The target is a bacterial regulatory helix-turn-helix protein of the LysR family.

Target sequence: MKGLDYRWLEALDAVIANGGFERAADALFITQSAVSQRVKQLEKLVAQPVLIRELPPQPTPIGKNYWGCIVAFNY

Starting nanobody, numbered sequentially along its chain: QLQLVETGGGLVKPGGSLRLSCVVSGFPIIHKAMAWVRQAPGKELEWVSSIYGLGSGAYYEDSVKGRFTISTDNAKNTLYLQMSSLKPEDTAVYYCARQVGRDGDYDYWGQGTQVTVSS

Predicted structure:
């Protein structure tokens, strides 16, 4: 059973909602490299990209699904 | 139009407790770092606590650790600060703010609520 770490989903949310990896790192009080690593771990779990690296970053279809789940869980 | 409104301040004796609330409109706090910042009379602004709305952790200035608890209610779009074991040095105006950088960068502020800790 693969372990999904909540912090990977947290990083995904922060990148999308704050408009980039630097802004996400600031919001989470961690480094940009830690944000990038967490997103990469999520991508390894789902075996495909979760972000399109644009300005600002956009979720891929599977990224949007995981993003929607974590947001709904926290309401 | 973004609005942050603090309530819950007042006069309390040393050792007492207060709960501050910050009702936010104009953006969902669930996606943002939010902070409490205070200013004692004649002093500079002092960061108190921060939380990311979806976050797994909360952060505190050393002098308030173990006494203050920051939290959110994302459904009510409200930020809280539960203050316990209050001391006279906690006397200040407490502001709710949206944090945009780790070096004390805040882009929106509330009007503040006065907390006075006195015998």
């Amino acid at each position: 059973m693969k372990g999904l770490d909540y912090r990977w989903l947290e990083a995904l949310d922060a990148v999308i909602a704050n408009g980039g990896f630097e802004r996400a790192a600031d919001a989470l009080f961690i480094t940009q490299s830690a944000v990038s690593q967490r997103v990469k771990q999520l991508e390894k779990l789902v075996a495909q990209p979760v972000l399109i690296r644009e300005l600002p970053p956009q979720p891929t279809p599977i990224g949007k699904n995981y993003w929607g789940c974590i947001v709904a869980f926290n309401y | 139009q973004l609005q942050l409104v603090e309530t819950g301040g007042g006069l309390v004796k040393p050792g007492g407790s207060l709960r501050l609330s910050c009702v936010v409109s104009g953006f969902p706090i669930i996606h943002k770092a939010m902070a409490w910042v205070r200013q004692a009379p004649g002093k500079e602004l002092e960061w108190v606590s921060s939380i990311y709305g979806l976050g797994s952790g909360a952060y505190y200035e050393d002098s308030v650790k173990g006494r203050f608890t920051i939290s959110t209610d994302n459904a009510k779009n409200t930020l809280y600060l539960q203050m316990s074991s209050l001391k006279p040095e906690d006397t200040a105006v407490y502001y709710c703010a949206r944090q945009v950088g780790r070096d004390g960068d805040y882009d929106y502020w509330g009007q503040g609520t006065q907390v006075t800790v006195s015998s």

All structures and binding effects described here are computed predictions, and none has been measured.

## Trial 1: H31K

In the binder's CDR1, H31 hydrogen-bonds to target D13, rests against A17 and V71, and makes a backbone hydrogen bond to N18. With H31K installed, the binder is predicted to be far inferior to the starting design, our baseline. No reliable binding pose emerges. Lysine could in principle pair with D13, but its flexible chain probably cannot reproduce the ring's fit.

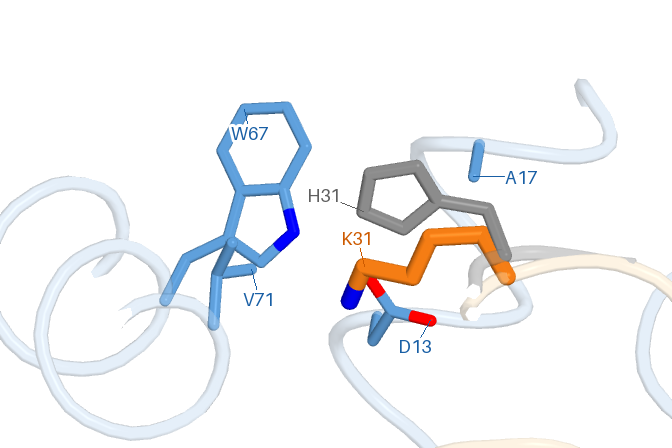
H31K laid onto the baseline pose, with the old side chain gray, the new one orange, and target D13, A17, W67 and V71 blue. Throughout, dashed lines are the polar contacts of just the one model drawn; the description keeps to bonds found in a majority of the models.

## Trial 2: G55P

G55, in CDR2, only grazes target E10. The G55P swap makes the nanobody bind far worse in the prediction, leaving its placement uncertain. Proline restricts the backbone and adds bulk, either of which could distort this loop.

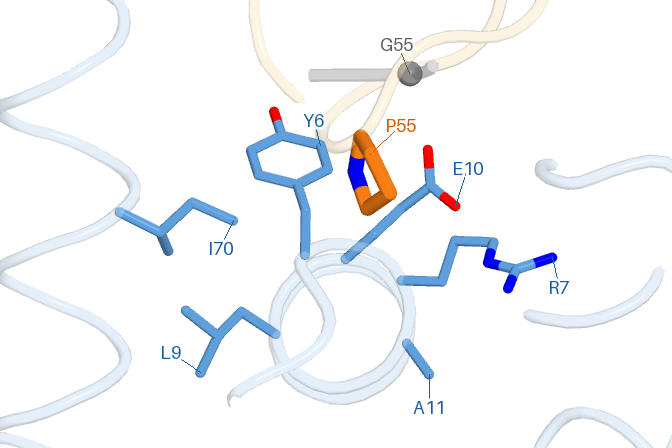
G55P laid onto the baseline pose, near target Y6, R7 and E10.

## Trial 3: Q99L

Q99, in CDR3, lies against target F29. The modelled interaction of the Q99L variant keeps about the strength of the baseline, and the swap is not retained. Leucine also touches F29, which suggests that this contact does not need glutamine's amide.

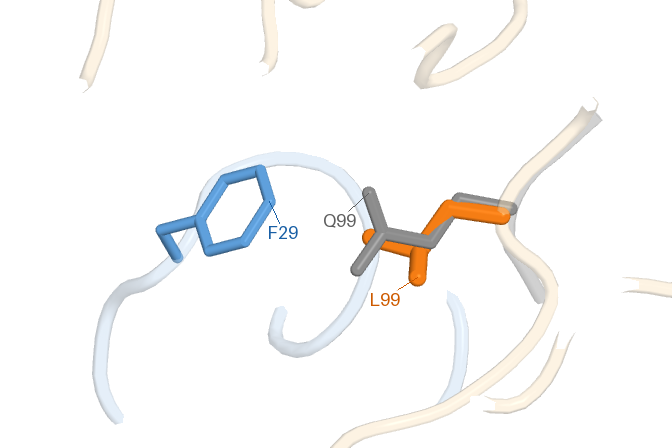
Q99L beside target F29.

## Trial 4: L54I

L54, in CDR2, contacts target D13 and N74 and makes a backbone hydrogen bond to Y6. With L54I installed, the binder is expected to be superior, and it becomes the baseline. The hydrogen bond drops out, but isoleucine nestles among target Y6, E10, D13, I70, V71 and N74. Branching closer to the backbone seems to fill this space between helices better.

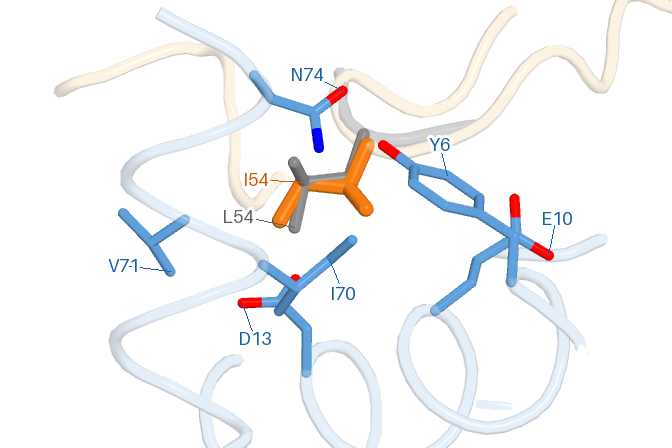
L54I among target Y6, E10, D13, I70, V71 and N74.

## Trial 5: H31M and I54K

Binder H31 hydrogen-bonds to target D13 and N18, while I54 sits between the helices bearing Y6 and I70. Together, H31M and I54K make predicted binding far worse. The variant has no dependable pose. Methionine lacks histidine's polar ring, and lysine brings charge into a partly nonpolar site, but their effects cannot be separated here.

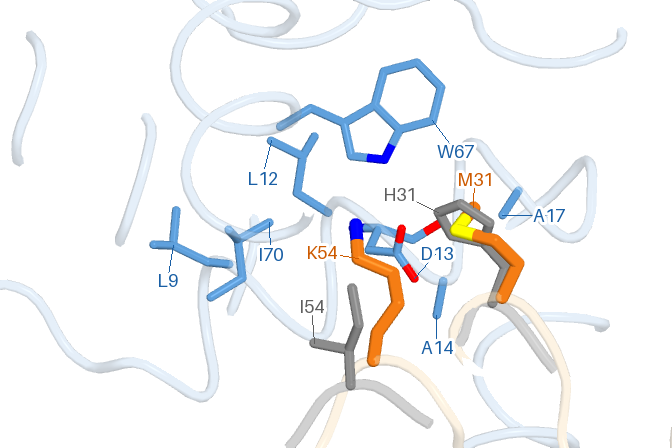
H31M and I54K laid onto the baseline pose, near target D13, A17, W67 and I70.

## Trial 6: I30L

The binder's I30, in CDR1, leans on target N74 and Y75. The computed interaction of the I30L variant loses strength against the baseline. Leucine keeps both neighbors and even reaches target V71, so the contacts do not explain the loss.

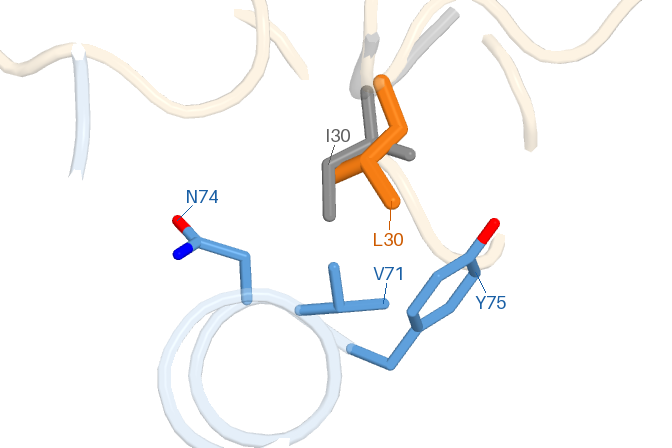
Binder I30L beside target V71, N74 and Y75.

## Trial 7: Y59I

In the baseline, CDR2 residue Y59 touches target F29 and hydrogen-bonds to the backbone of L28. With Y59I installed, the binder is predicted to be superior, and the swap joins L54I in the baseline. Isoleucine keeps only the F29 contact. Elsewhere, binder I54 gains a backbone hydrogen bond to target Y6, while binder Q99 loses touch with F29. Nonpolar contact appears sufficient at position 59, and the benefit may come from CDR2 settling differently.

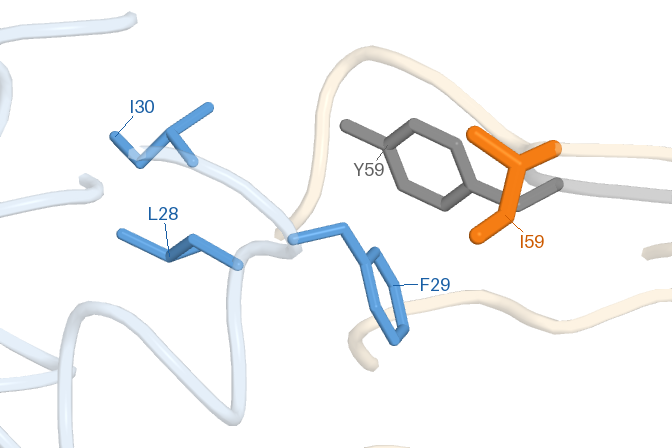
Y59I beside target L28, F29 and I30.

## Trial 8: V100R

V100, in CDR3, makes only glancing contact with target D26. V100R leaves predicted binding about the same, so valine stays. Despite the nearby acid, arginine finds no lasting partner on the target, probably remaining in solvent.

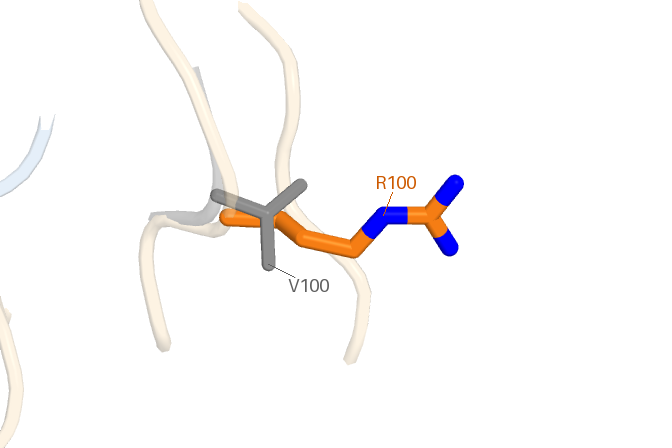
V100R, with no target residue close enough to be drawn.

## Trial 9: I30T

Binder I30 rests against target N74 and Y75, and threonine offers similar branching in a smaller, polar side chain. The modelled interaction of the I30T variant is far weaker than the baseline's. Threonine hydrogen-bonds to Y75, but the original packing disappears. Binder I54 also loses target V71, and the binder's framework N74 loses its hydrogen bond to the backbone of target N74. Isoleucine may therefore help seat this whole edge of the interface.

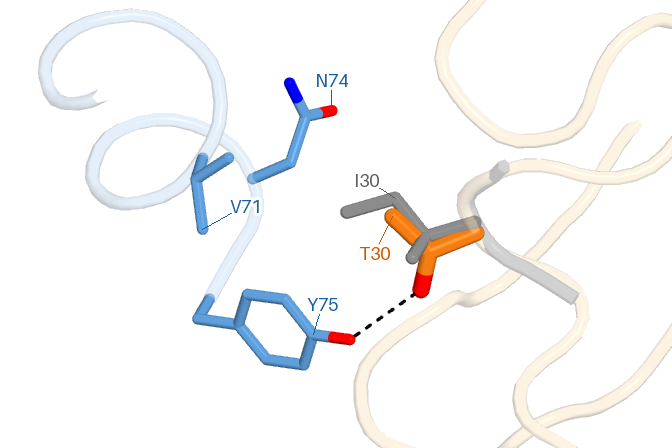
Binder I30T beside target V71, N74 and Y75.

## Trial 10: I51L and G101S

I51, in CDR2, brushes target F29, and G101, in CDR3, brushes target D26. With I51L and G101S installed, the binder is expected to be far superior, and both swaps enter the baseline.

The new residues still make only marginal contact. However, binder Q99 returns to F29, and binder R102 gains a salt bridge with target E22 and packing against A25. The likely benefit is indirect, through a better positioned CDR3, and neither swap can be credited alone.

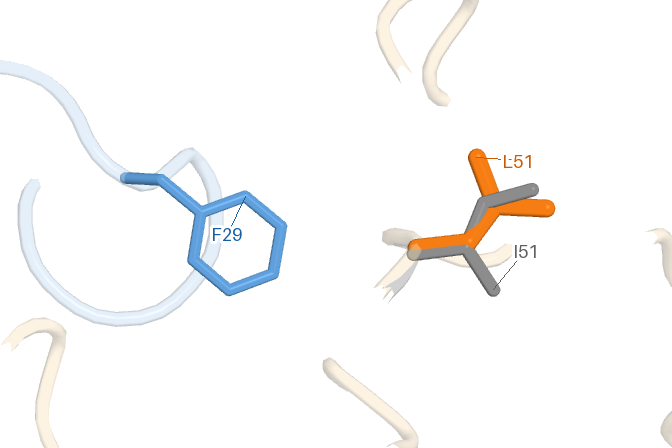
I51L beside target F29.

## Trial 11: Q99F

Binder Q99 again lies against target F29, so phenylalanine here would put two aromatic rings close together. Q99F makes the nanobody bind far worse in the prediction. No convincing pose is found. Since leucine is tolerated in trial 3, the likely problem is the ring's size and rigidity rather than its nonpolar character.

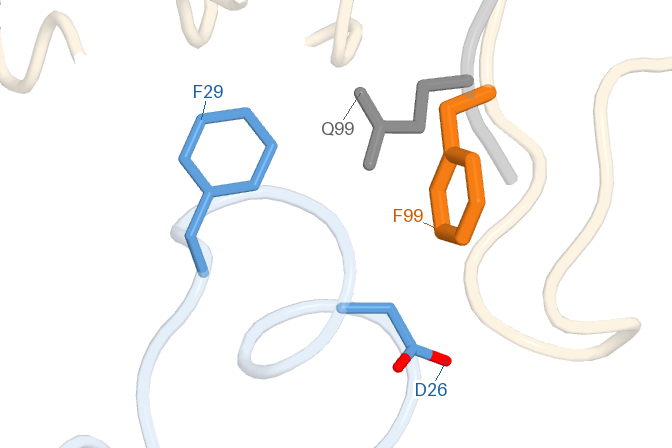
Q99F laid onto the baseline pose, near target D26 and F29.

## Trial 12: I54N

Binder I54 contacts target Y6, D13, I70, V71 and N74, with a backbone hydrogen bond to Y6. The computed interaction of the I54N variant loses much strength against the baseline, and its geometry is uncertain. Asparagine is roughly similar in size, but its polar amide probably suits I70 and V71 poorly.

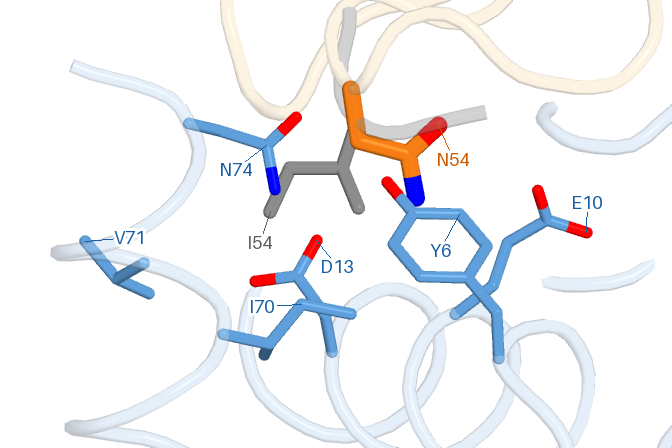
I54N laid onto the baseline pose, among target Y6, D13, I70, V71 and N74.

## Trial 13: I54F

This swap puts a larger nonpolar side chain where binder I54 meets target Y6, D13, I70, V71 and N74. With I54F installed, the binder is predicted to be far inferior. It cannot be placed with confidence, which suggests that a site accommodating leucine or isoleucine has no room for an aromatic ring.

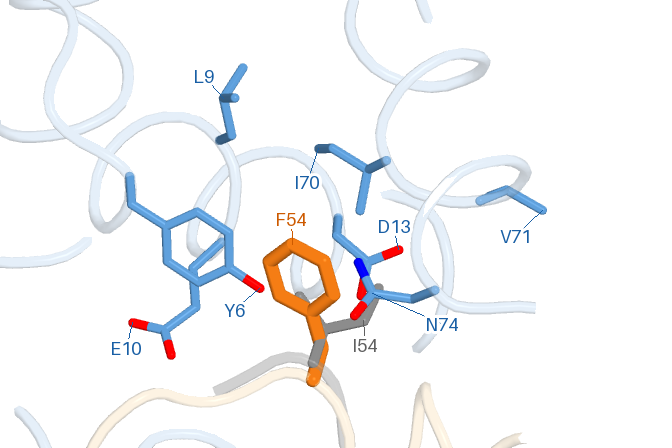
I54F among target Y6, D13, I70, V71 and N74.

## Trial 14: I30M

An unbranched methionine replaces binder I30, which touches target N74 and Y75. I30M makes modelled binding worse. Methionine keeps only Y75. As with threonine, binder I54 loses target V71, and binder N74 loses its hydrogen bond to the target backbone. Taken with leucine's result, this suggests that the site favors both isoleucine's shape and its nonpolar character.

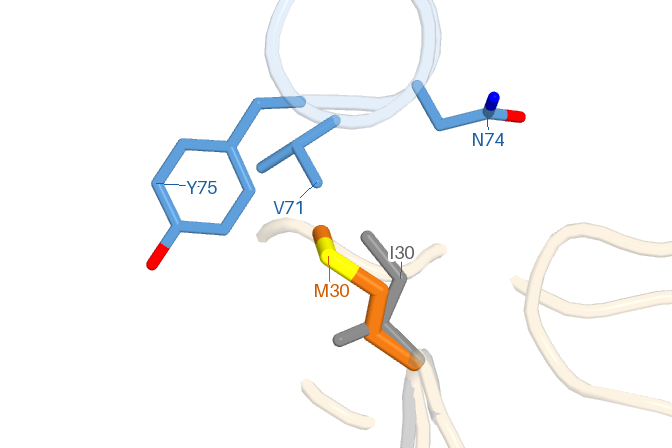
Binder I30M beside target V71, N74 and Y75.

## Trial 15: Y52R

Y52, in CDR2, hydrogen-bonds to target D13 and N18 and fits against A14, A27 and L28. The predicted interaction of the Y52R variant falls far below the baseline in strength. No trustworthy pose remains. Arginine complements D13 in charge, but probably cannot replace a ring that covers nonpolar surface while positioning a hydroxyl.

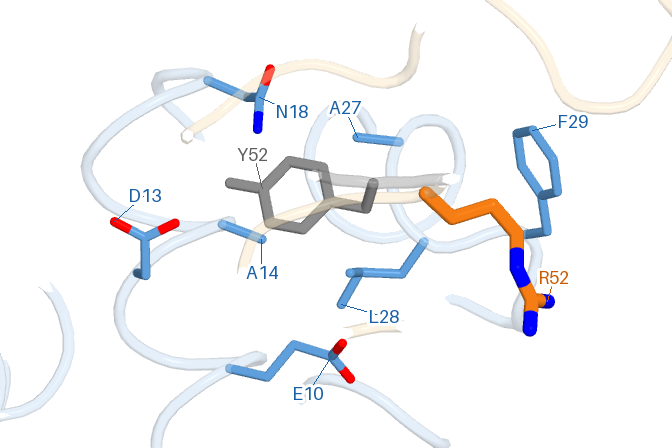
Y52R among target D13, A14, N18, A27 and L28.

## Trial 16: A33D and I54F

A33, in CDR1, sits against target A27 and F29, while binder I54 fills the site lined by target Y6, I70 and V71. With A33D and I54F installed, the binder is expected to be far inferior. Its pose is unresolved. Aspartate seems ill suited to those nonpolar neighbors, but I54F alone already gives a large loss, so the effect of A33D is unknown.

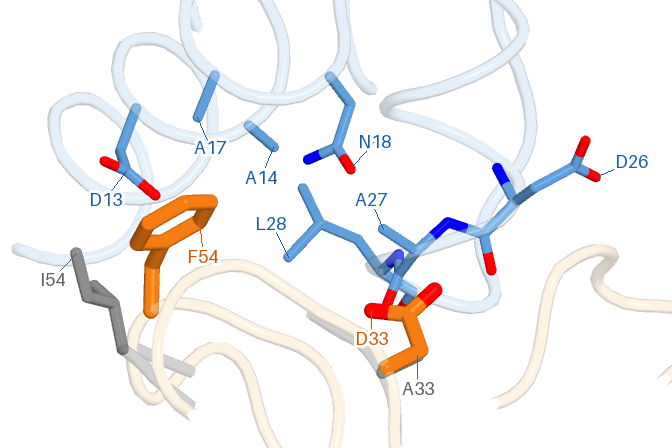
A33D and I54F laid onto the baseline pose, near target D13, A14, A27 and L28.

## What the target wants

The best design overall comes from trial 10 and carries I51L, L54I, Y59I and G101S. It is predicted to bind far better than the start, with a confidently modelled interface.

Final sequence: QLQLVETGGGLVKPGGSLRLSCVVSGFPIIHKAMAWVRQAPGKELEWVSSLYGIGSGAIYEDSVKGRFTISTDNAKNTLYLQMSSLKPEDTAVYYCARQVSRDGDYDYWGQGTQVTVSS

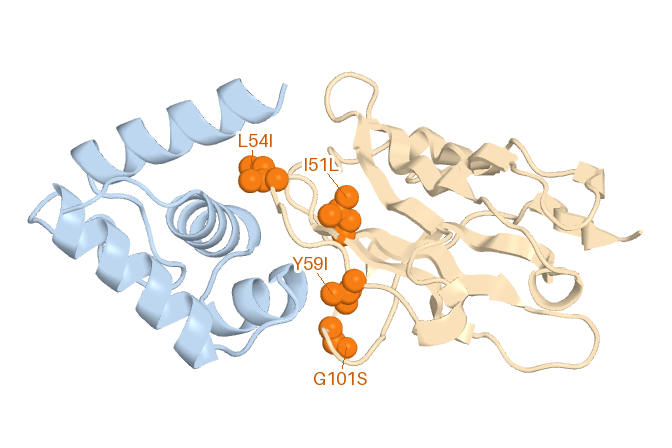
The final complex, with the target pale blue, the binder pale orange, and side chains that differ from the start as orange spheres.

The predictions favor isoleucine at binder position 54, between the target's helices, and at position 30, against target N74 and Y75. Around target D13 and N18, they favor the binder's H31 and Y52, whose rings combine packing with hydrogen bonding.

Target F29 is surrounded by binder A33, S50, I59 and Q99, with isoleucine preferred over tyrosine at 59 and leucine tolerated at 99. Binder R102 supplies the positive charge for target E22 and D26, and reaches both when L51 and S101 are present together.

The predictions argue against lysine at 31, arginine at 52, proline at 55, a polar or aromatic side chain at 54, phenylalanine at 99, and every replacement tried at 30. Overall, they favor side chains that fit each site closely in size and shape over those that simply offer an opposite charge or more nonpolar bulk.